# Fitting a minibinder to an ArsR-type helix-turn-helix protein

The starting design is a 63-residue, three-helix minibinder that rests mainly its second and third helices against an HTH arsR-type domain-containing protein.

Target: MEPLLIYKALSNETRCQILSWLKNPENHFDEKPYLEQDLNFQVGVCVGDIQLKTGLAQSVISSYLLTMKKAGLLDSDRIGKWTYYRRNEKTIREFSEYVQNEL

Starting design: MTREEAEEKVAKNGDFSPYMKTLAYREIDKRDSVSLEEYNQIAKEAEKANDEVEREVNGEPNQ

Predicted complex (target, then binder):
């Protein structure tokens, strides 16, 4: 867990929003297309859906997701041909404990 | 085809990512009916958008 990378990743309102949405994706994204593929939100949310919800350019969202992944806040998996992102709960728990105990 | 028929055709298409389905449903929902030509164009544009997103996150900064 690298706190300085996490501080940088969370110093942006949209990146915080993405993390929040992925906590309860069923409240923010439509799961129906995932179920139609025999998937669900346990695998994460596909990159395009995240981009669509922010309304920001594809390159901006790509940069944001990679920044958050580099900080350890997100994990990604390629399932079939497509990429899905989800929260890394271990990192988030470790960061919460770090803030509480060390800052 | 009707809007509902087009939506069902998207739902049954295993070659669509969830994002592609979302894009296709958005375009179909703007219409009362969808010709086969319109459907094929919607599918093609959804695939193009998905390919761009996947390329961006798979990390080749070509500039």
């Amino acid at each position: 867990m690298e706190p300085l990378l996490i501080y940088k990743a969370l110093s942006n309102e949209t990146r915080c929003q993405i993390l929040s949405w992925l906590k309860n994706p069923e409240n923010h994204f439509d799961e129906k297309p995932y179920l139609e593929q025999d998937l669900n939100f346990q695998v994460g949310v596909c990159v395009g859906d995240i981009q669509l919800k922010t309304g920001l350019a594809q390159s901006v969202i790509s940069s944001y997701l990679l920044t958050m992944k580099k900080a350890g806040l997100l994990d990604s998996d390629r399932i079939g041909k497509w990429t899905y992102y989800r929260r890394n709960e271990k990192t988030i728990r470790e960061f919460s404990e770090y803030v509480q105990n060390e800052l | 085809m009707t809007r509902e028929e087009a939506e069902e055709k998207v739902a049954k298409n295993g070659d669509f990512s969830p994002y592609m389905k979302t894009l296709a449903y958005r375009e179909i929902d703007k219409r009362d009916s969808v010709s086969l030509e319109e459907y094929n164009q919607i599918a093609k544009e959804a695939e193009k958008a998905n390919d761009e997103v996947e390329r961006e996150v798979n990390g080749e900064p070509n500039q």

Helix 2 of the binder lies across the target's Pro33, Glu36, Asp49 and Leu52. Helix 3 meets the target's Val47, Gln58 and Ser62, along with the strand carrying Trp82 and Thr83. All structures and binding effects here are computed, not measured. Each mutation is made in the binder and judged against the incumbent, the best design so far.

## 1. Asn50 to Asp

Asn50, in helix 3, grazes the target's Trp82. How would binding shift with Asp here?

Prediction: It would likely weaken. The mutant has no reliable modelled pose, so contacts cannot explain the loss.

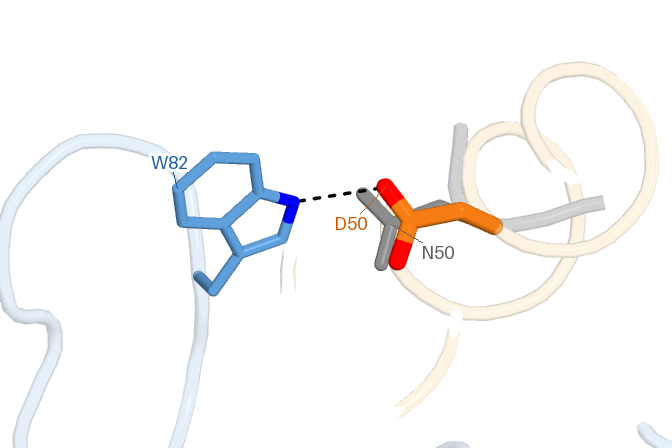
Asn50 to Asp beside target Trp82, with the old side chain gray, the new one orange and the target blue. These views use one predicted model apiece and draw its polar contacts as dashes; the text goes by what most predictions agree on, which may be fewer bonds.

## 2. Glu56 to Ala

Glu56, in helix 3, touches the target's Ser59, and its backbone hydrogen-bonds to target Ser62. Does Ala improve complementarity?

Prediction: Yes, binding improves greatly, and this mutant becomes the incumbent. Ala56 keeps the backbone bond and rests on target Gln58. Elsewhere, binder Tyr19 reaches target Leu52, binder Val53 meets target Gln51, and binder Glu52 hydrogen-bonds to target Gln58. Shedding a long, charged side chain may let the binder settle closer.

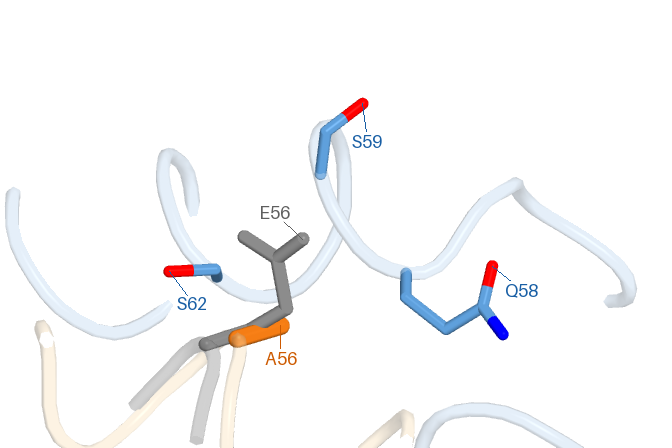
Glu56 to Ala, with target Gln58, Ser59 and Ser62.

## 3. Leu23 to Phe

Leu23, in helix 2, leans on the target's Leu52. With Phe, does the binder become less sticky?

Prediction: Yes, much less sticky. No dependable pose emerges. A rigid ring may be too bulky where the leucines meet.

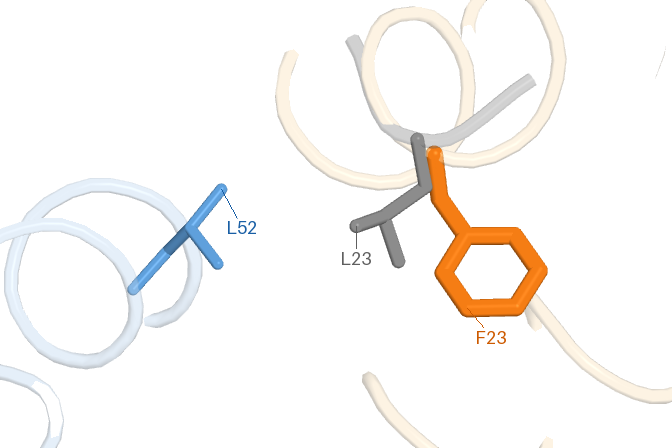
Leu23 to Phe, with target Leu52.

## 4. Ser17 to Leu

Ser17, in the loop before helix 2, sits against the target's Trp82. Is the Leu mutant a stronger binder than the incumbent, or a weaker one?

Prediction: A far weaker one. Its placement is uncertain. Although leucine often pairs well with tryptophan, there may be too little room here.

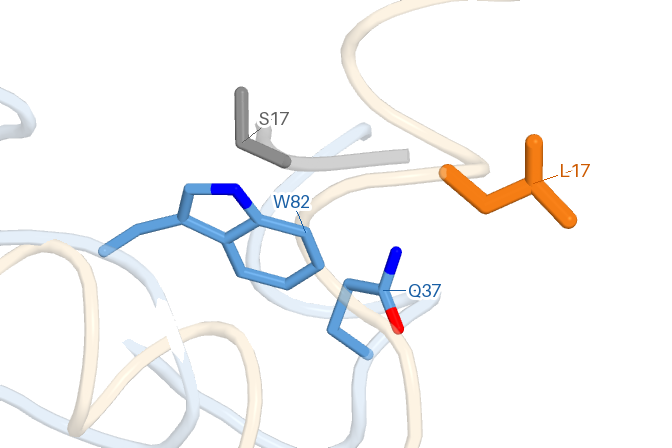
Ser17 to Leu, laid onto the incumbent's pose, with target Gln37 and Trp82.

## 5. Pro18 to Tyr

Pro18, at the start of helix 2, nestles among the target's Pro33, Tyr34 and Tyr84. Would ordering the Tyr mutant give you a better binder?

Prediction: No, a much worse one, without a clear bound arrangement. Proline's compact ring probably suits both this aromatic patch and the first turn of a helix.

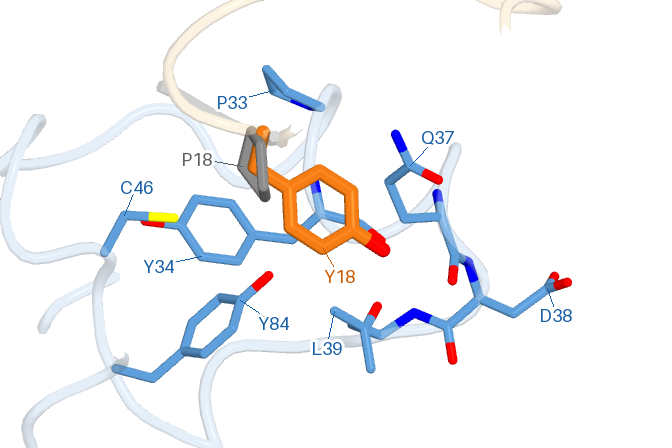
Pro18 to Tyr, laid onto the incumbent's pose, with target residues including Pro33, Tyr34 and Tyr84.

## 6. Pro18 to Phe

Pro18 still lies against target Pro33, Tyr34 and Tyr84. How would binding shift with Phe, which lacks tyrosine's hydroxyl?

Prediction: It would likely weaken sharply, again with no trustworthy pose. That points to ring size or the loss of proline, more than to the hydroxyl.

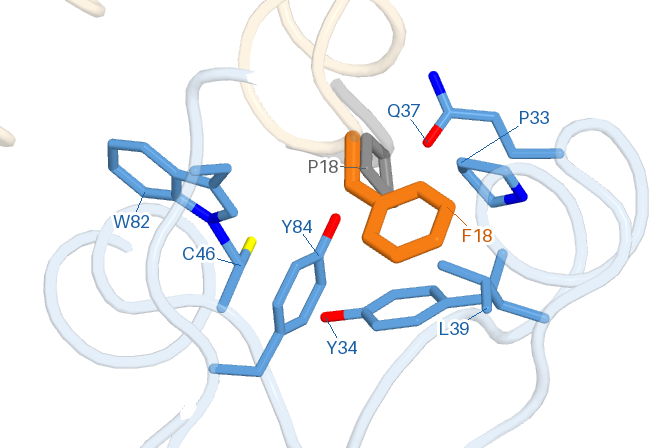
Pro18 to Phe, with target residues including Pro33, Tyr34 and Tyr84.

## 7. Tyr19 to His

Tyr19, in helix 2, covers the target's Gly48, Asp49 and Leu52. Does His improve the fit?

Prediction: Yes, binding improves, and His19 joins Ala56 in the incumbent. It still touches target Gly48 and Leu52, and adds hydrogen bonds to the target's Asp49 side chain and the backbone of Gly48 and Asp49. The smaller ring seems to place its nitrogens well for this polar patch.

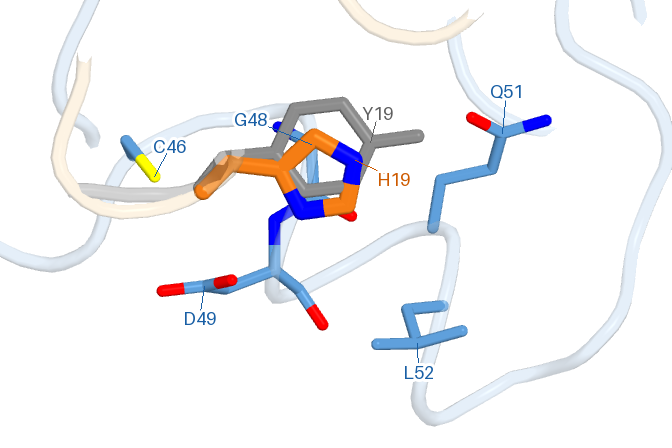
Tyr19 to His, with target Cys46, Gly48, Asp49, Gln51 and Leu52.

## 8. Glu52 to Ile

Binder Glu52, in helix 3, now only brushes the target's Gln58. Does Ile make the binder less sticky?

Prediction: Yes, far less sticky, and the model cannot place it with confidence. So light a contact does not explain the drop; glutamate may matter to the binder's own helix.

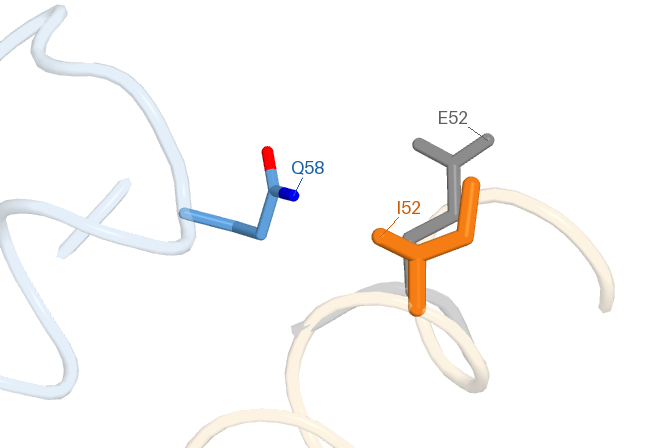
Glu52 to Ile, with target Gln58.

## 9. Val57 to Met

Val57, in helix 3, contacts the target's Val47 and Ser62. Which better describes the Met mutant, stronger or weaker?

Prediction: Much weaker. Met57 keeps those partners and extends to target Leu65, Leu66 and Tyr85, while binder Val53 trades target Gln51 for Gly48. The longer side chain may gain its contacts by nudging the helix out of position.

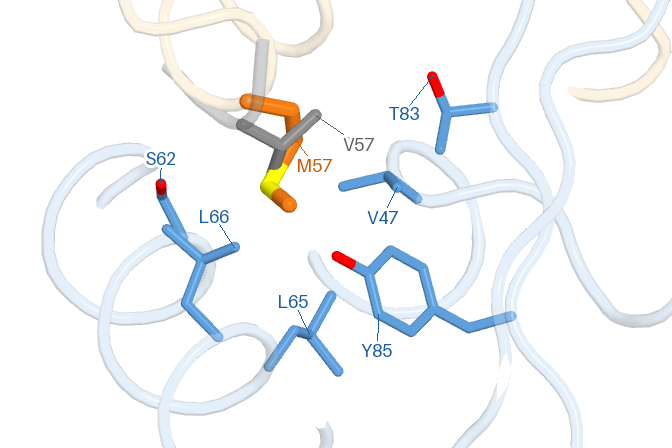
Val57 to Met, with target Val47, Ser62, Leu65, Leu66, Thr83 and Tyr85.

## 10. Ala11 to Val

Ala11, in helix 1, touches the target's Glu36. Would ordering the Val mutant get you a better binder?

Prediction: No, a far worse one. Val11 still meets target Glu36, but binder Tyr25 loses its packing against that residue. The branched side chain may crowd the site.

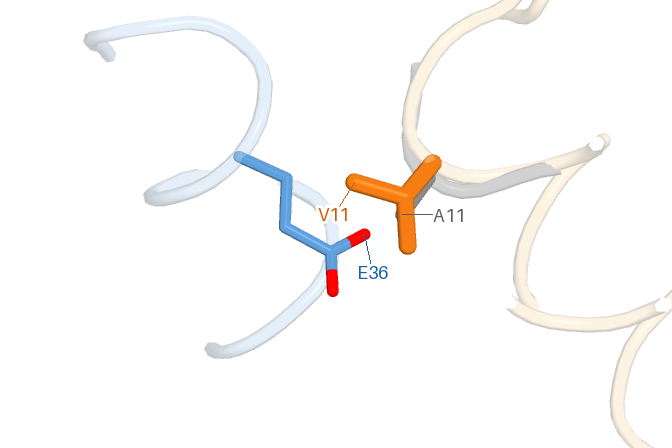
Ala11 to Val, with target Glu36.

## 11. Glu54 to Asn

Glu54, in helix 3, lies against the target's Val47, Trp82 and Thr83, hydrogen-bonding to that threonine's backbone and side chain. How would binding shift with Asn?

Prediction: It would likely weaken greatly. Asn54 retains the target Trp82 contact and the backbone bond but loses the bond to the threonine's side chain, probably because it is too short. Some contacts form elsewhere, while binder Ala56 loses its bond to target Ser62.

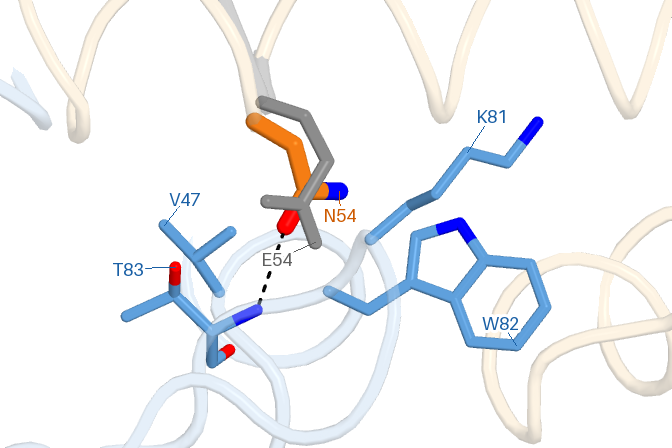
Glu54 to Asn, with target Val47, Lys81, Trp82 and Thr83.

## 12. Thr22 to Lys

Thr22, in helix 2, skims the target's Pro33, Asp49 and Leu52. Does Lys improve complementarity?

Prediction: No, binding worsens severely, with no convincing pose. A salt bridge to target Asp49 looks plausible on paper, but the space may be too tight for lysine.

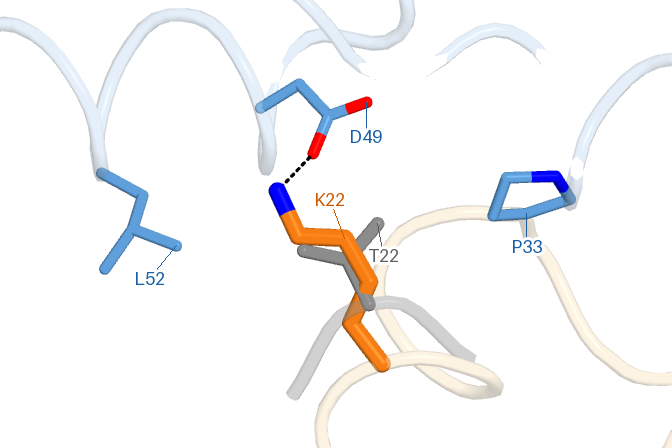
Thr22 to Lys, with target Pro33, Asp49 and Leu52.

## 13. Glu54 to Tyr

Glu54 hydrogen-bonds to the target's Thr83, beside target Val47 and Trp82. With Tyr, does the binder become less sticky?

Prediction: Yes, much less sticky. The pose is unresolved, but a bulky ring probably cannot reproduce glutamate's hydrogen bonds to the strand.

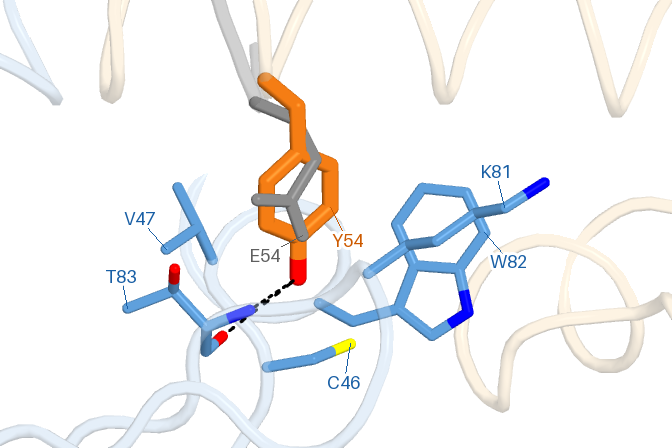
Glu54 to Tyr, with target Cys46, Val47, Lys81, Trp82 and Thr83.

## 14. Ser17 to Thr

Ser17 adjoins the target's Trp82. Thr keeps the hydroxyl and adds a methyl group. Is this mutant stronger or weaker than the incumbent?

Prediction: Far weaker, with no reliable placement. Together with the Leu result, this suggests that the loop has little room for anything larger than serine.

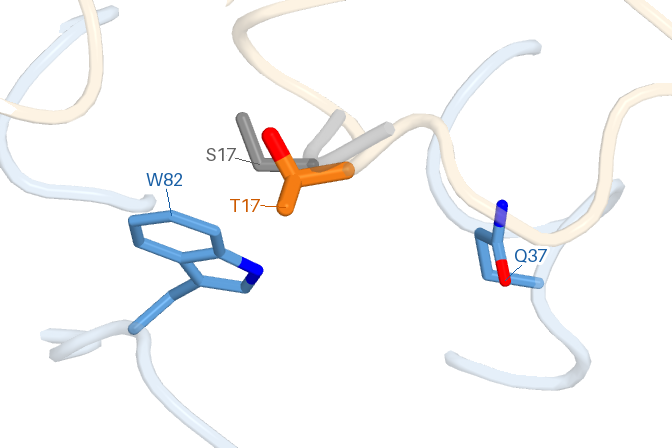
Ser17 to Thr, with target Gln37 and Trp82.

## 15. Phe16 to Met

Phe16, in the same loop, hydrogen-bonds through its backbone to the target's Gln37. Would ordering the Met mutant give you a better binder?

Prediction: Yes, a better one, and Met16 is carried forward. The backbone bond persists, and the backbone of binder Asn13 now also bonds to target Gln37. The flexible side chain may help indirectly by letting the loop settle.

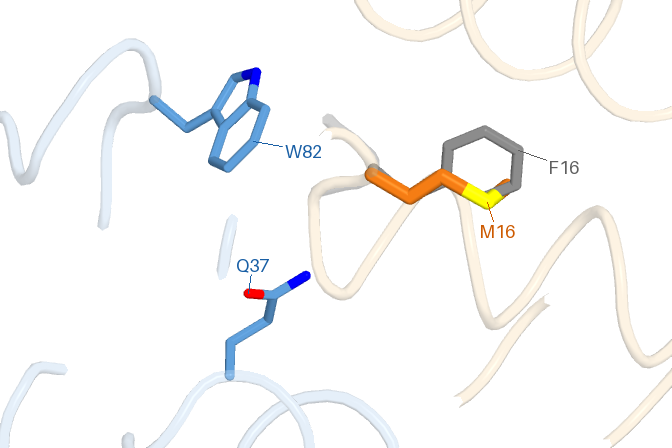
Phe16 to Met, with target Gln37 and Trp82.

## 16. Arg26 to Lys

Arg26, in helix 2, rests on the target's Leu52. How would binding shift with Lys?

Prediction: It would probably not shift, so the incumbent keeps Arg26. Lys26 only just reaches target Leu52, suggesting that this contact contributes little.

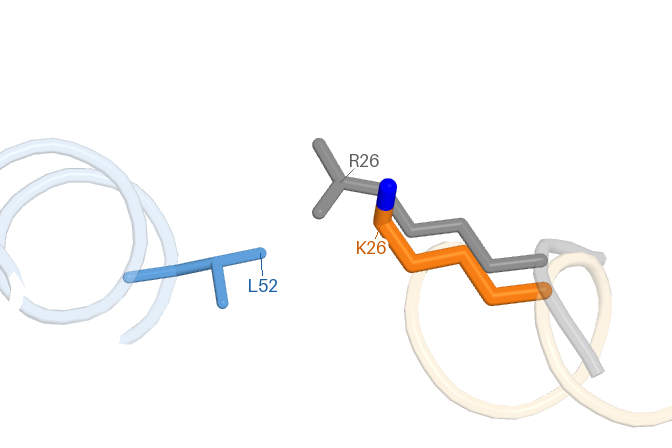
Arg26 to Lys, with target Leu52.

## 17. Glu54 to Gln

Glu54 contacts the target's Val47, Trp82 and Thr83. Does Gln, similar in length but neutral, improve the fit?

Prediction: No, binding worsens. Gln54 keeps the target Trp82 contact and the hydrogen bonds to target Thr83, and binder Asn58 gains a bond to target Arg78. Yet Gln54 no longer packs against target Val47 or Thr83. The loss is milder than with Asn or Tyr, so both length and charge probably matter.

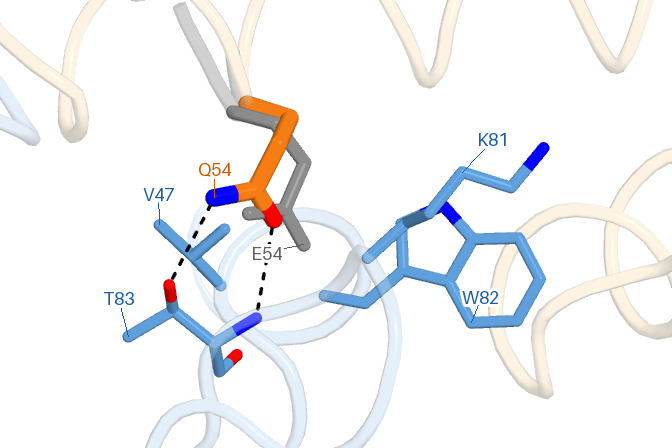
Glu54 to Gln, with target Val47, Lys81, Trp82 and Thr83.

## 18. Lys21 to Arg

Lys21, in helix 2, runs along the target's Pro33, Glu36 and Gln37, forming a salt bridge with the glutamate. Does Arg make the binder less sticky?

Prediction: Yes, far less sticky. The salt bridge survives, but Arg21 and binder Ala11 lose their packing against target Glu36, and binder Asn13 loses its bond to target Gln37. Arginine's broader tip may push these neighbours apart.

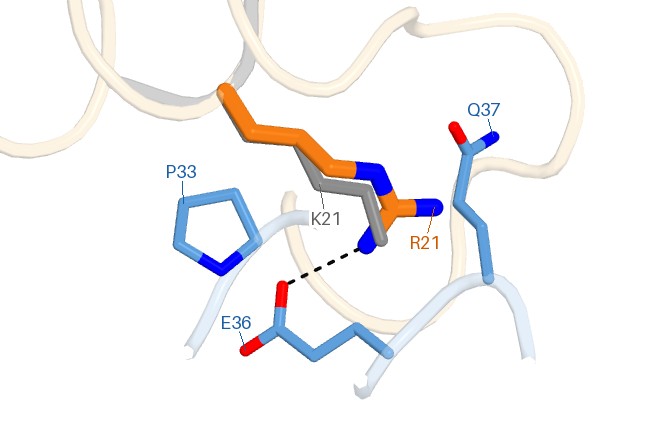
Lys21 to Arg, with target Pro33, Glu36 and Gln37.

## 19. Asn50 to Asp

Asn50 still lightly touches the target's Trp82, now in an incumbent carrying Met16, His19 and Ala56. In this setting, is the Asp mutant stronger or weaker?

Prediction: Much weaker. Asp50 hydrogen-bonds to target Trp82, but binder His19 loses its bonds to target Asp49. Since Asp fares poorly in both settings, added negative charge may be unwelcome here.

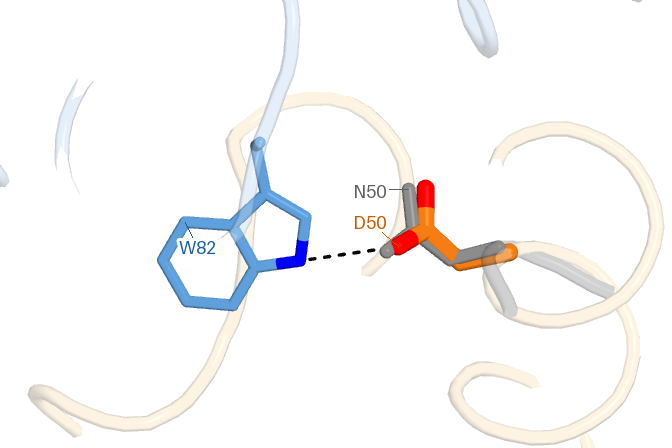
Asn50 to Asp, with target Trp82.

## The best design

The best design combines Phe16 to Met, Tyr19 to His and Glu56 to Ala. It is predicted to bind far better than the start, with a confidently modelled interface.

Final design: MTREEAEEKVAKNGDMSPHMKTLAYREIDKRDSVSLEEYNQIAKEAEKANDEVERAVNGEPNQ

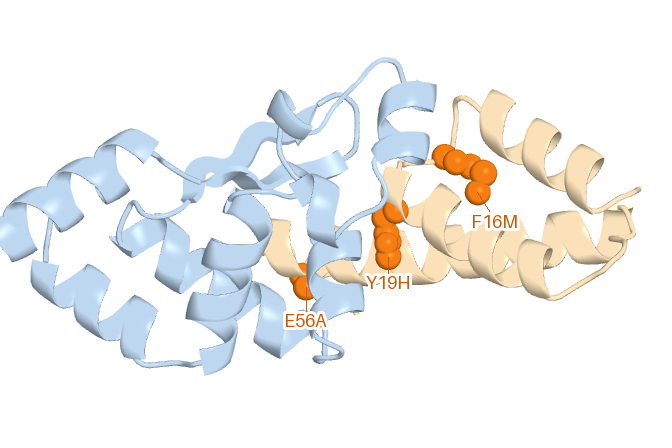
The whole final complex, with the target pale blue, the binder pale orange and the side chains that differ from the start as orange spheres.

## What this target wants

Along binder helix 2, the predictions favor compact Pro18 against the target's aromatic patch, His19 hydrogen-bonding to target Gly48 and Asp49, Lys21 pairing with target Glu36, and Leu23 against target Leu52. Binder position 26 accepts Arg or Lys. Ahead of that helix, they favor small residues at 11 and 17, and Met over Phe at 16.

Along binder helix 3, they favor Glu54, whose carboxylate reaches target Thr83, followed by small Ala56 and compact Val57.

They argue against extra bulk at binder positions 11, 17, 18, 21, 22, 23 and 57, as well as Asp at 50, Ile at 52 and replacing Glu54. A close fit appears to matter more than added contacts, which can accompany weaker predicted binding.